Student: What are we starting from?

Tutor: The target is a Streptomyces protein of peptidase inhibitor family I36: MRVQLATLGSAAALVLALGTASAQPASAAPAAGWDRCPNGYFCIFDGVDGNGTIAWFRSGSPDLRGQSMDNRTSSYWNRNGDQWALYDGYNYGSGCFTVHSGARANLPSRFPSLDNVFSSLQKGGCG

The binder is a nanobody, numbered sequentially along its chain: QVQLQESGGGLVQAGGSLRLTCALSERVSSSYILGWFRQPPGKEREFVASLRLSKGKTHYTDSVKGRFTISRDNAENTLYLQMNSLKTEDTAVYYCAAQKFSYDFRPEYVDYWGQGTQVTVSS

Here is the predicted structure of the unmutated complex.
């Protein structure tokens, strides 16, 4: 499982009037929260509108504590070609919510009782 | 079939407290959401509080946050709503609810309802 890191070797943040310092801003350049979600991935965010901490997946996670996102999902965007299952238990357990390919939502406004509840997720719908 | 039976409603002065109790006829799996809705006079049934059994996560409608506490006694198959600092706006019939799936907790998706218990808050 991968989490995007916006860091370069430690020269990253510090030295920026110089030619090579411009490589830093590419990582910070995504102005829109949603656009940080890479094409082909399922993305979750701890803020609305794709803001806050992001995690993205190609296959899933049995335990979102591994991505520091347990009970923290407040928006999602499925840029993957398959539907995905989001679970409020660990290890794909308990209640399940299906996100169809292309779907994007803010949980507090669209599905308020599902805000900050998910603990695992995987490719493939709930069934 | 799960049957739900509420108790603990009544008349109370503003600023007072009540504890609502919902007895479930049998234990339900961890995939259930248990909760409370209320129907104020002349209004639609509205969400109050919920408890997801998988990890004990709670949610509250904004108007009751800090005043109401949902909890469960697993050994007694009982759901509670502790209502403190009651206001006249809290006057409603309160319904216990159980929903089997992890879809949004809304009246149209609730699988089992209680009969309702009246809470009246006088000024």
């Amino acid at each position: 499982m991968r989490v995007q890191l916006a860091t370069l070797g430690s020269a990253a943040a510090l030295v920026l009037a110089l030619g090579t310092a411009s490589a830093q801003p590419a990582s910070a350049a995504p102005a829109a929260g949603w656009d940080r979600c890479p094409n082909g991935y399922f993305c979750i965010f701890d803020g609305v509108d794709g803001n806050g901490t992001i995690a993205w997946f190609r296959s899933g996670s049995p335990d979102l504590r591994g991505q520091s996102m347990d009970n923290r999902t407040s928006s999602y965007w499925n840029r993957n070609g398959d539907q995905w299952a989001l679970y409020d238990g660990y290890n794909y357990g308990s209640g399940c919510f299906t996100v169809h390919s292309g779907a994007r939502a803010n949980l507090p406004s669209r599905f308020p009782s599902l805000d900050n509840v998910f603990s695992s997720l995987q490719k493939g719908g709930c069934g | 079939q799960v049957q739900l039976q509420e108790s603990g409603g009544g008349l109370v002065q503003a600023g007072g407290s009540l504890r609502l109790t919902c007895a479930l006829s049998e234990r339900v799996s961890s995939s259930y959401i248990l909760g409370w809705f209320r129907q104020p006079p002349g209004k639609e049934r509205e969400f109050v509080a919920s408890l997801r059994l998988s990890k004990g996560k709670t949610h509250y409608t904004d108007s009751v946050k800090g005043r109401f506490t949902i909890s469960r006694d697993n050994a007694e198959n009982t759901l509670y709503l502790q209502m403190n600092s009651l206001k006249t706006e809290d006057t409603a019939v309160y319904y216990c609810a159980a929903q089997k799936f992890s879809y949004d907790f809304r009246p149209e998706y609730v699988d089992y309802w209680g009969q309702g218990t009246q809470v009246t808050v006088s000024s």

Student: Where does it sit?

Tutor: On a site combining the target's Asp70, Asn71 and Asp88, its Ser94 to Phe97 stretch, and its Arg110 to Ser119 stretch. All structures and binding changes here are computed, and none is confirmed by measurement.

Student: Are p.Arg52Leu in CDR2 and p.Tyr103Phe in CDR3 tolerated together?

Tutor: Yes, and predicted affinity improves greatly. Leu52 gives up arginine's salt bridge with target Asp88 and hydrogen bond to the Ser113 backbone, but still rests on Val117. Phe103 keeps target Phe97 and adds Phe111. Hydrophobic packing may outweigh the lost polar bonds, though neither mutation can take sole credit. This becomes the baseline.

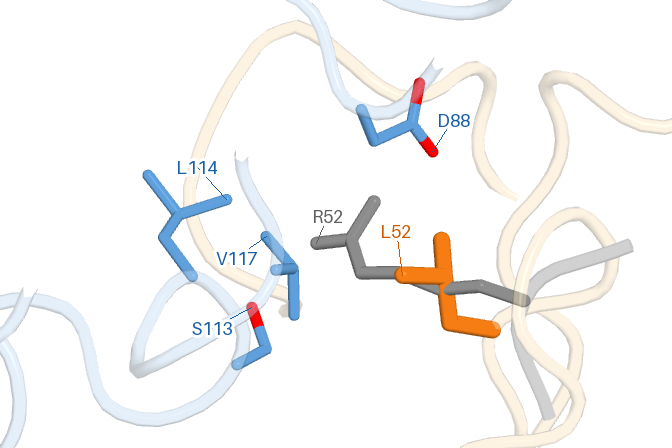
The p.Arg52Leu site, with the old side chain gray, the new one orange, and target Asp88, Ser113, Leu114 and Val117 blue. Only one of the repeated predictions is pictured each time, with dashes for its possible hydrogen bonds; only those that persist from model to model count as bonds in the text.

Student: Claim: the p.Phe101Met variant and the baseline bind about equally. True or false?

Tutor: False; the variant is predicted to bind better. This CDR3 residue still lies against target Asp88, Gly95, Cys96, Leu114 and Phe118. It loses Val117 but gains a backbone-to-backbone hydrogen bond with Cys96, perhaps because flexible methionine lets the main chain settle closer. It carries forward.

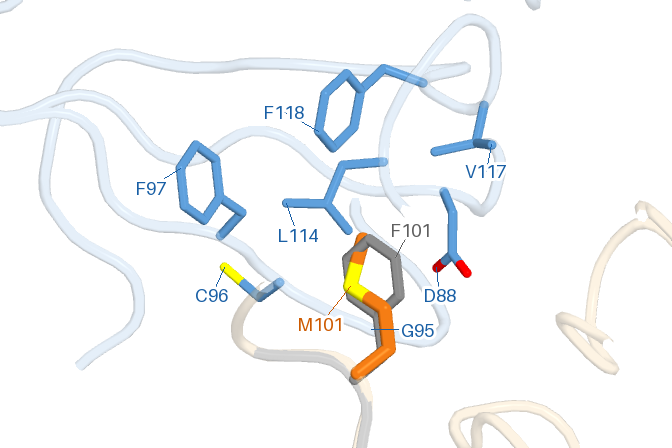
The p.Phe101Met site with target Asp88, Gly95, Cys96, Leu114, Val117 and Phe118.

Student: Is p.Arg106Tyr in CDR3 worth it?

Tutor: Not for binding; little change is expected. Both residues hydrogen-bond to the backbone of target Arg110, and gains and losses elsewhere seem to cancel. The baseline stays.

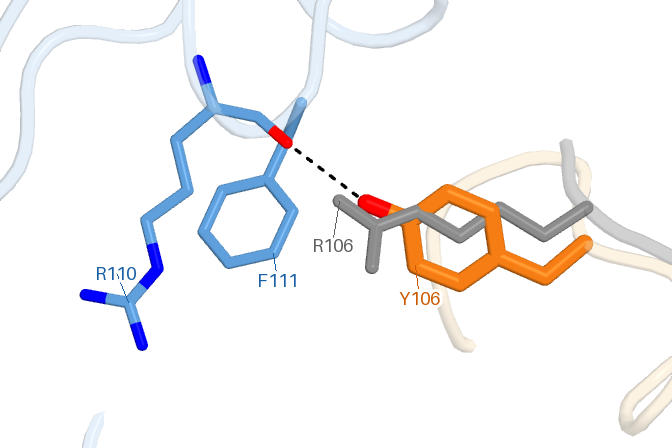
The p.Arg106Tyr site with target Arg110 and Phe111.

Student: Is p.Leu52Val tolerated without loss of affinity?

Tutor: No, predicted affinity falls sharply. Valine still touches target Val117, while binder Arg106 ends up near the like-charged target Arg110. The shorter, branched side chain may fit less well, but the contacts hardly explain so large a drop.

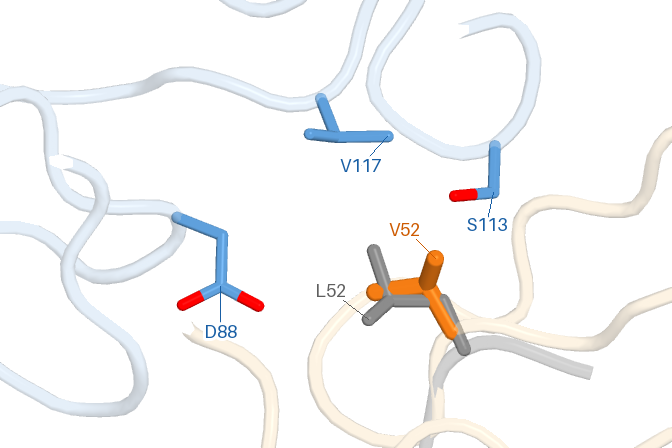
The p.Leu52Val site with target Asp88, Ser113 and Val117.

Student: Claim: p.Ser102Gly in CDR3 leaves binding about equal. True?

Tutor: False; predicted binding is far worse. Either residue only grazes target Cys96 and Phe97, but the neighbors suffer: binder Met101 loses its backbone bond, and Phe103 loses both aromatic partners. Glycine probably loosens the loop that positions them.

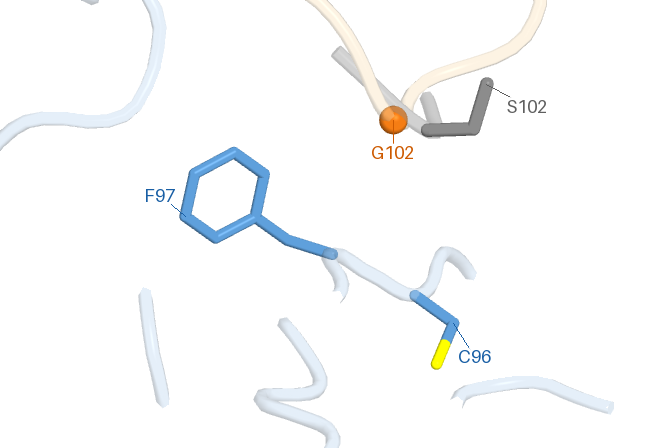
The p.Ser102Gly site with target Cys96 and Phe97.

Student: Would p.Met101Tyr with p.Asp104Val, both in CDR3, be worthwhile?

Tutor: Probably not; binding is predicted to fall steeply. No reliable pose emerges, so the new contacts are unknown. Tyrosine may crowd methionine's niche, and valine cannot reproduce aspartate's side-chain hydrogen bonding at target Ser113. Either could be responsible.

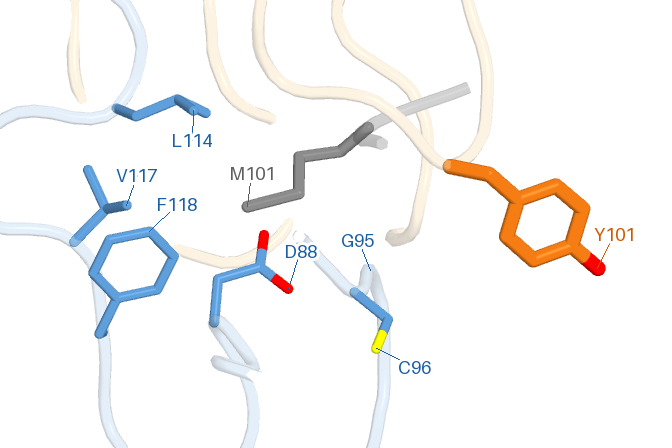
The p.Met101Tyr variant laid onto the earlier pose, with target Asp88, Gly95, Cys96, Leu114, Val117 and Phe118.

Student: Does the binder tolerate p.Ser30Ala, p.Ser54Ala and p.Asp104Asn together?

Tutor: No, much of the predicted affinity goes, and the placement is uncertain. In the baseline, Ser30 in CDR1 only brushes target Ser94, Ser54 in CDR2 hydrogen-bonds to Asp88, and binder Asp104 bonds to Ser113. Removing Ser54's hydroxyl or Asp104's charge seems the likelier cause, but neither is isolated.

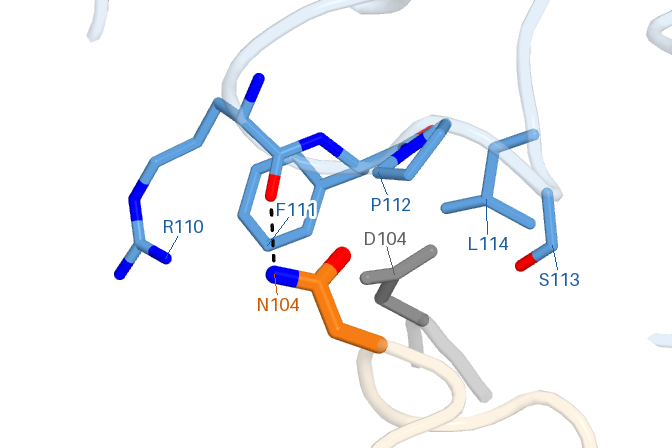
The p.Asp104Asn site with target Arg110, Phe111, Pro112, Ser113 and Leu114.

Student: True or false: p.Ile33Phe, p.Phe103Tyr and p.Asp104Glu together bind much like the baseline?

Tutor: False; the prediction is better binding. In CDR1, isoleucine scarcely reached target Ser113, whereas Phe33 packs against it and Leu114. The restored Tyr103 keeps both aromatic partners. The longer Glu104 retains the hydrogen bonds to target Ser113 and adds packing there, and binder Ser50 now bonds to that serine too. Fuller packing around it plausibly helps. All three mutations enter the baseline.

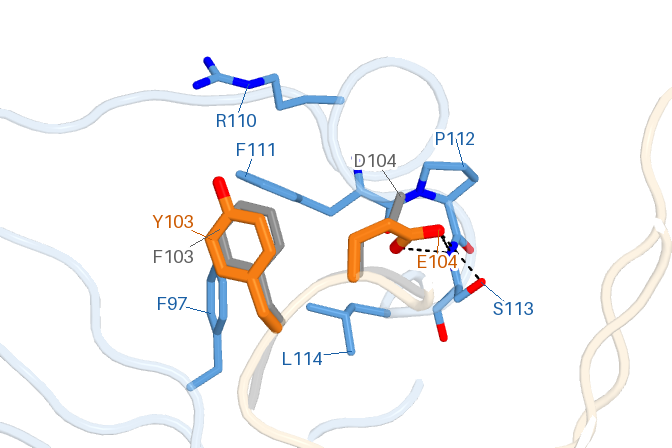
The p.Asp104Glu and p.Phe103Tyr sites with target Phe97 and Arg110 to Leu114.

Student: I'm thinking about p.Lys55Tyr with p.Arg106Tyr. Worth it?

Tutor: Probably not; a large loss is predicted, with no trustworthy pose. Lys55 in CDR2 hydrogen-bonds to target Asn71, Ser119 and the Asp88 backbone, a network that a rigid ring would struggle to copy. Since Tyr106 alone was neutral on an earlier baseline, suspicion falls on position 55.

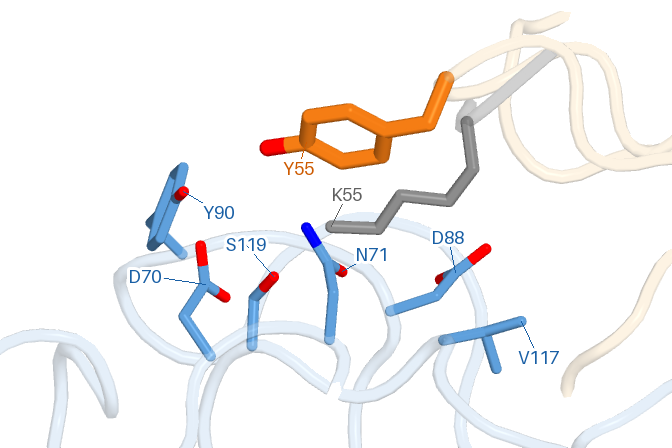
The p.Lys55Tyr variant laid onto the earlier pose, with target Asp70, Asn71, Asp88, Tyr90, Val117 and Ser119.

Student: Are p.Leu52Tyr and p.Glu104Asp tolerated as a pair?

Tutor: No, modelled affinity drops a long way. Tyr52 keeps leucine's packing on target Asp88 and Val117, even adding a hydrogen bond to Asp88. Asp104 still bonds to target Ser113 but stops packing against it, and binder Ser50 loses its bond there. Tyrosine may be too bulky or aspartate too short; an added hydrogen bond guarantees nothing.

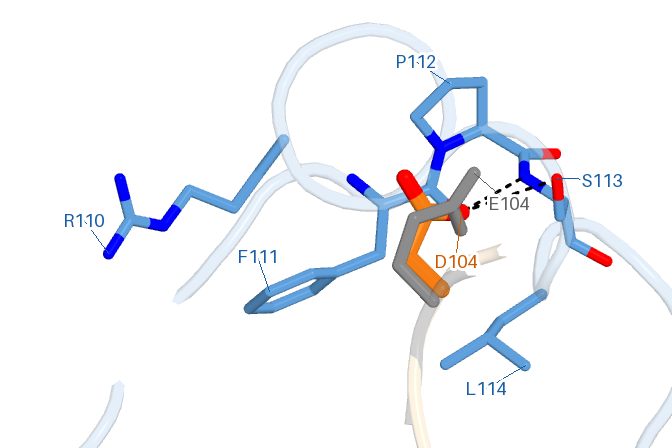
The p.Glu104Asp site with target Arg110, Phe111, Pro112, Ser113 and Leu114.

Student: Claim: a variant with p.Ser54Ala, p.Ser102Ala and p.Phe105Asn matches the baseline. True?

Tutor: False; it is expected to bind far worse, and its position is unresolved. Alanine cannot make Ser54's bond to target Asp88. Binder Ser102 and Phe105 have little target contact, but may shape CDR3. Both variants carrying Ala54 fare badly, though always alongside other mutations.

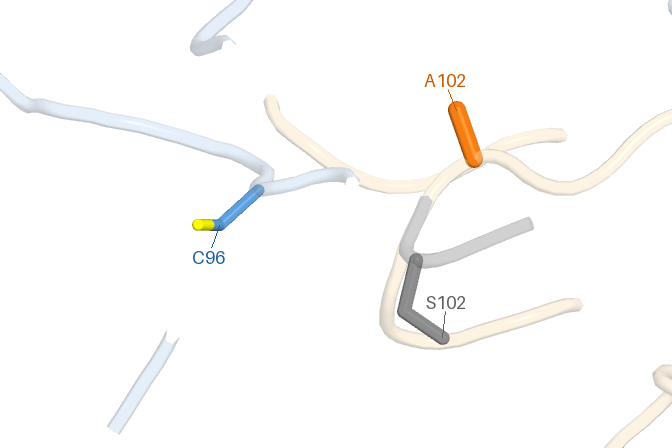
The p.Ser102Ala variant laid onto the earlier pose, with target Cys96.

Student: Is p.Arg106Ser worth making?

Tutor: Not for binding, which is predicted to stay about level. Serine drops the bond to the target's Arg110 backbone and makes no lasting contact of its own, so that bond appears dispensable. The baseline keeps arginine.

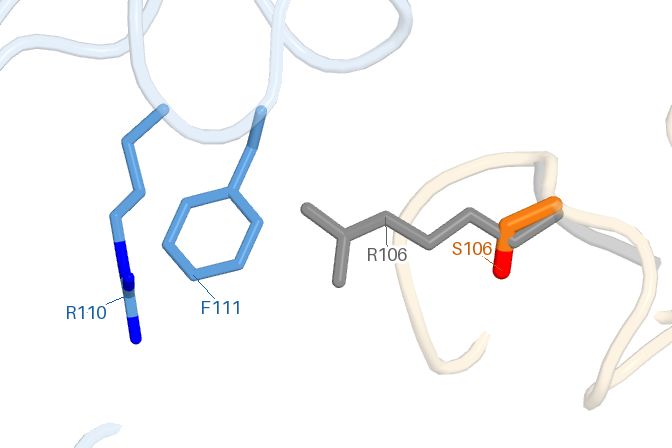
The p.Arg106Ser site with target Arg110 and Phe111.

Student: Can the binder take p.Ser50Tyr in CDR2 with p.Phe105Gln in CDR3?

Tutor: No, computed affinity is much lower. Gln105 packs against target Ser113 more than phenylalanine did, but Tyr50 loses serine's hydrogen bond to it. Binder Met101 also loses its backbone bond, and Glu104 leaves target Pro112. Either mutation might be displacing the loops.

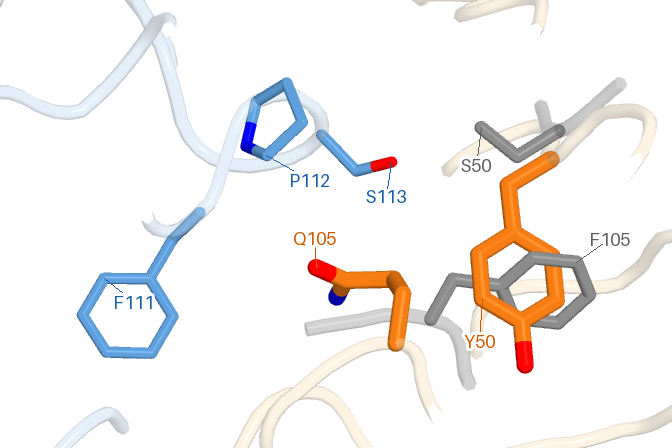
The p.Phe105Gln and p.Ser50Tyr sites with target Phe111, Pro112 and Ser113.

Student: True or false: p.Phe33Gln binds about as well as the baseline?

Tutor: False; it is predicted to bind much worse. Glutamine loses target Leu114 and only skims Ser113. Binder Ser50 loses its hydrogen bond, and Tyr103 parts from target Phe97 and Phe111. The ring at 33 seems both to cover a hydrophobic spot and to support the surrounding loops.

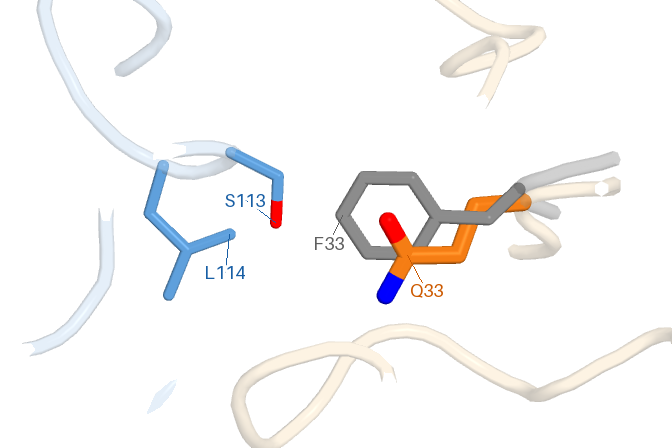
The p.Phe33Gln site with target Ser113 and Leu114.

Student: Would p.Ser31Arg in CDR1 pay off?

Tutor: No real change in binding is expected. Arginine leans on target Ser94 just as serine does, and its charge finds no partner. The baseline is unchanged.

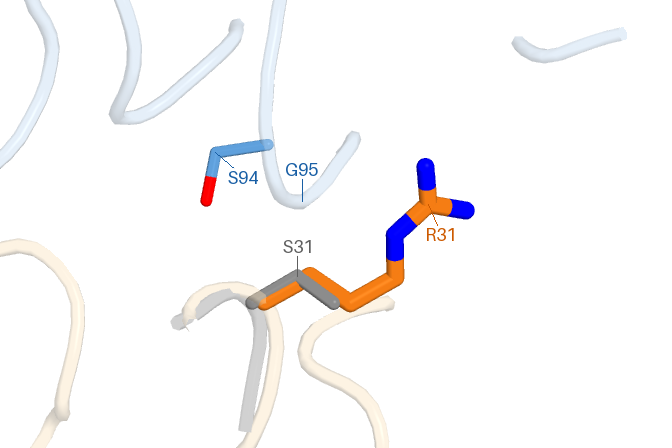
The p.Ser31Arg site with target Ser94 and Gly95.

Student: Are p.Phe33Tyr, p.Lys55Leu and p.Tyr103Ile tolerated together?

Tutor: No, predicted affinity falls heavily, and no dependable pose is found. Tyr33 brings a hydroxyl to a ring that packed on target Leu114, Leu55 cannot make lysine's side-chain hydrogen bonds, and Ile103 removes the ring beside target Phe97 and Phe111. Their effects cannot be separated.

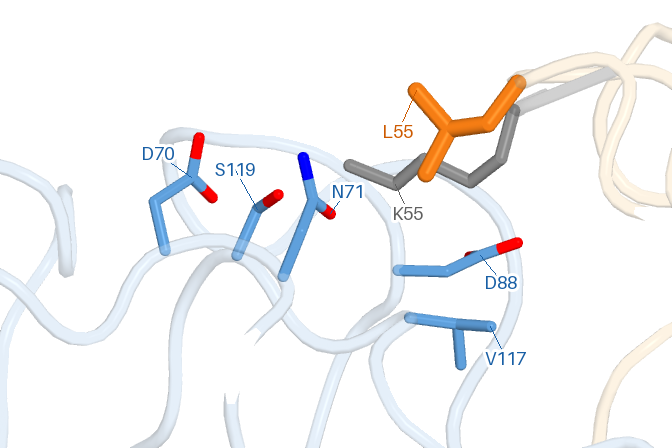
The p.Lys55Leu variant laid onto the earlier pose, with target Asp70, Asn71, Asp88, Val117 and Ser119.

Student: Which design comes out best?

Tutor: The one with p.Ile33Phe, p.Arg52Leu, p.Phe101Met and p.Asp104Glu, and position 103 back at tyrosine. It has a confidently modelled interface and is predicted to bind far better than the start: QVQLQESGGGLVQAGGSLRLTCALSERVSSSYFLGWFRQPPGKEREFVASLLLSKGKTHYTDSVKGRFTISRDNAENTLYLQMNSLKTEDTAVYYCAAQKMSYEFRPEYVDYWGQGTQVTVSS

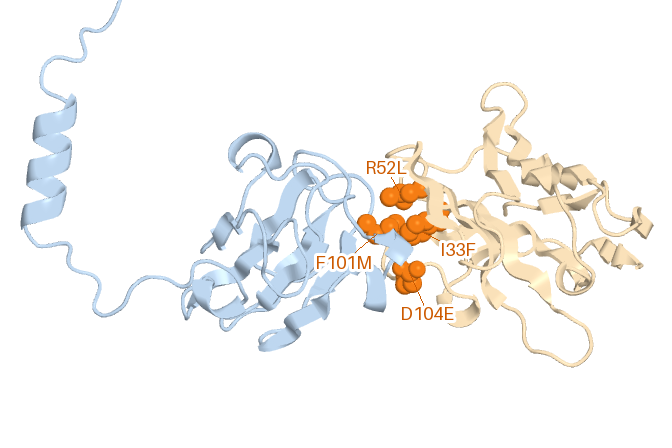
The final complex, with the target pale blue, the binder pale orange, and side chains that differ from the start as orange spheres.

Student: So what does this target want from a binder?

Tutor: The predictions favor well-fitted hydrophobic side chains: Phe33 against target Leu114, Leu52 against Val117, Met101 beside Cys96, and phenylalanine or tyrosine at 103 against Phe97 and Phe111.

Around these they favor polar anchors: Glu104 and Ser50 at target Ser113, Ser54 at Asp88, and Lys55 at Asn71 and Ser119. That evidence is weaker, since those positions only change in combinations.

Binder positions 31 and 106 look permissive. The clearest things to avoid are valine at 52, glutamine at 33 and glycine at 102, where even a residue with little target contact appears to hold its neighbors in place.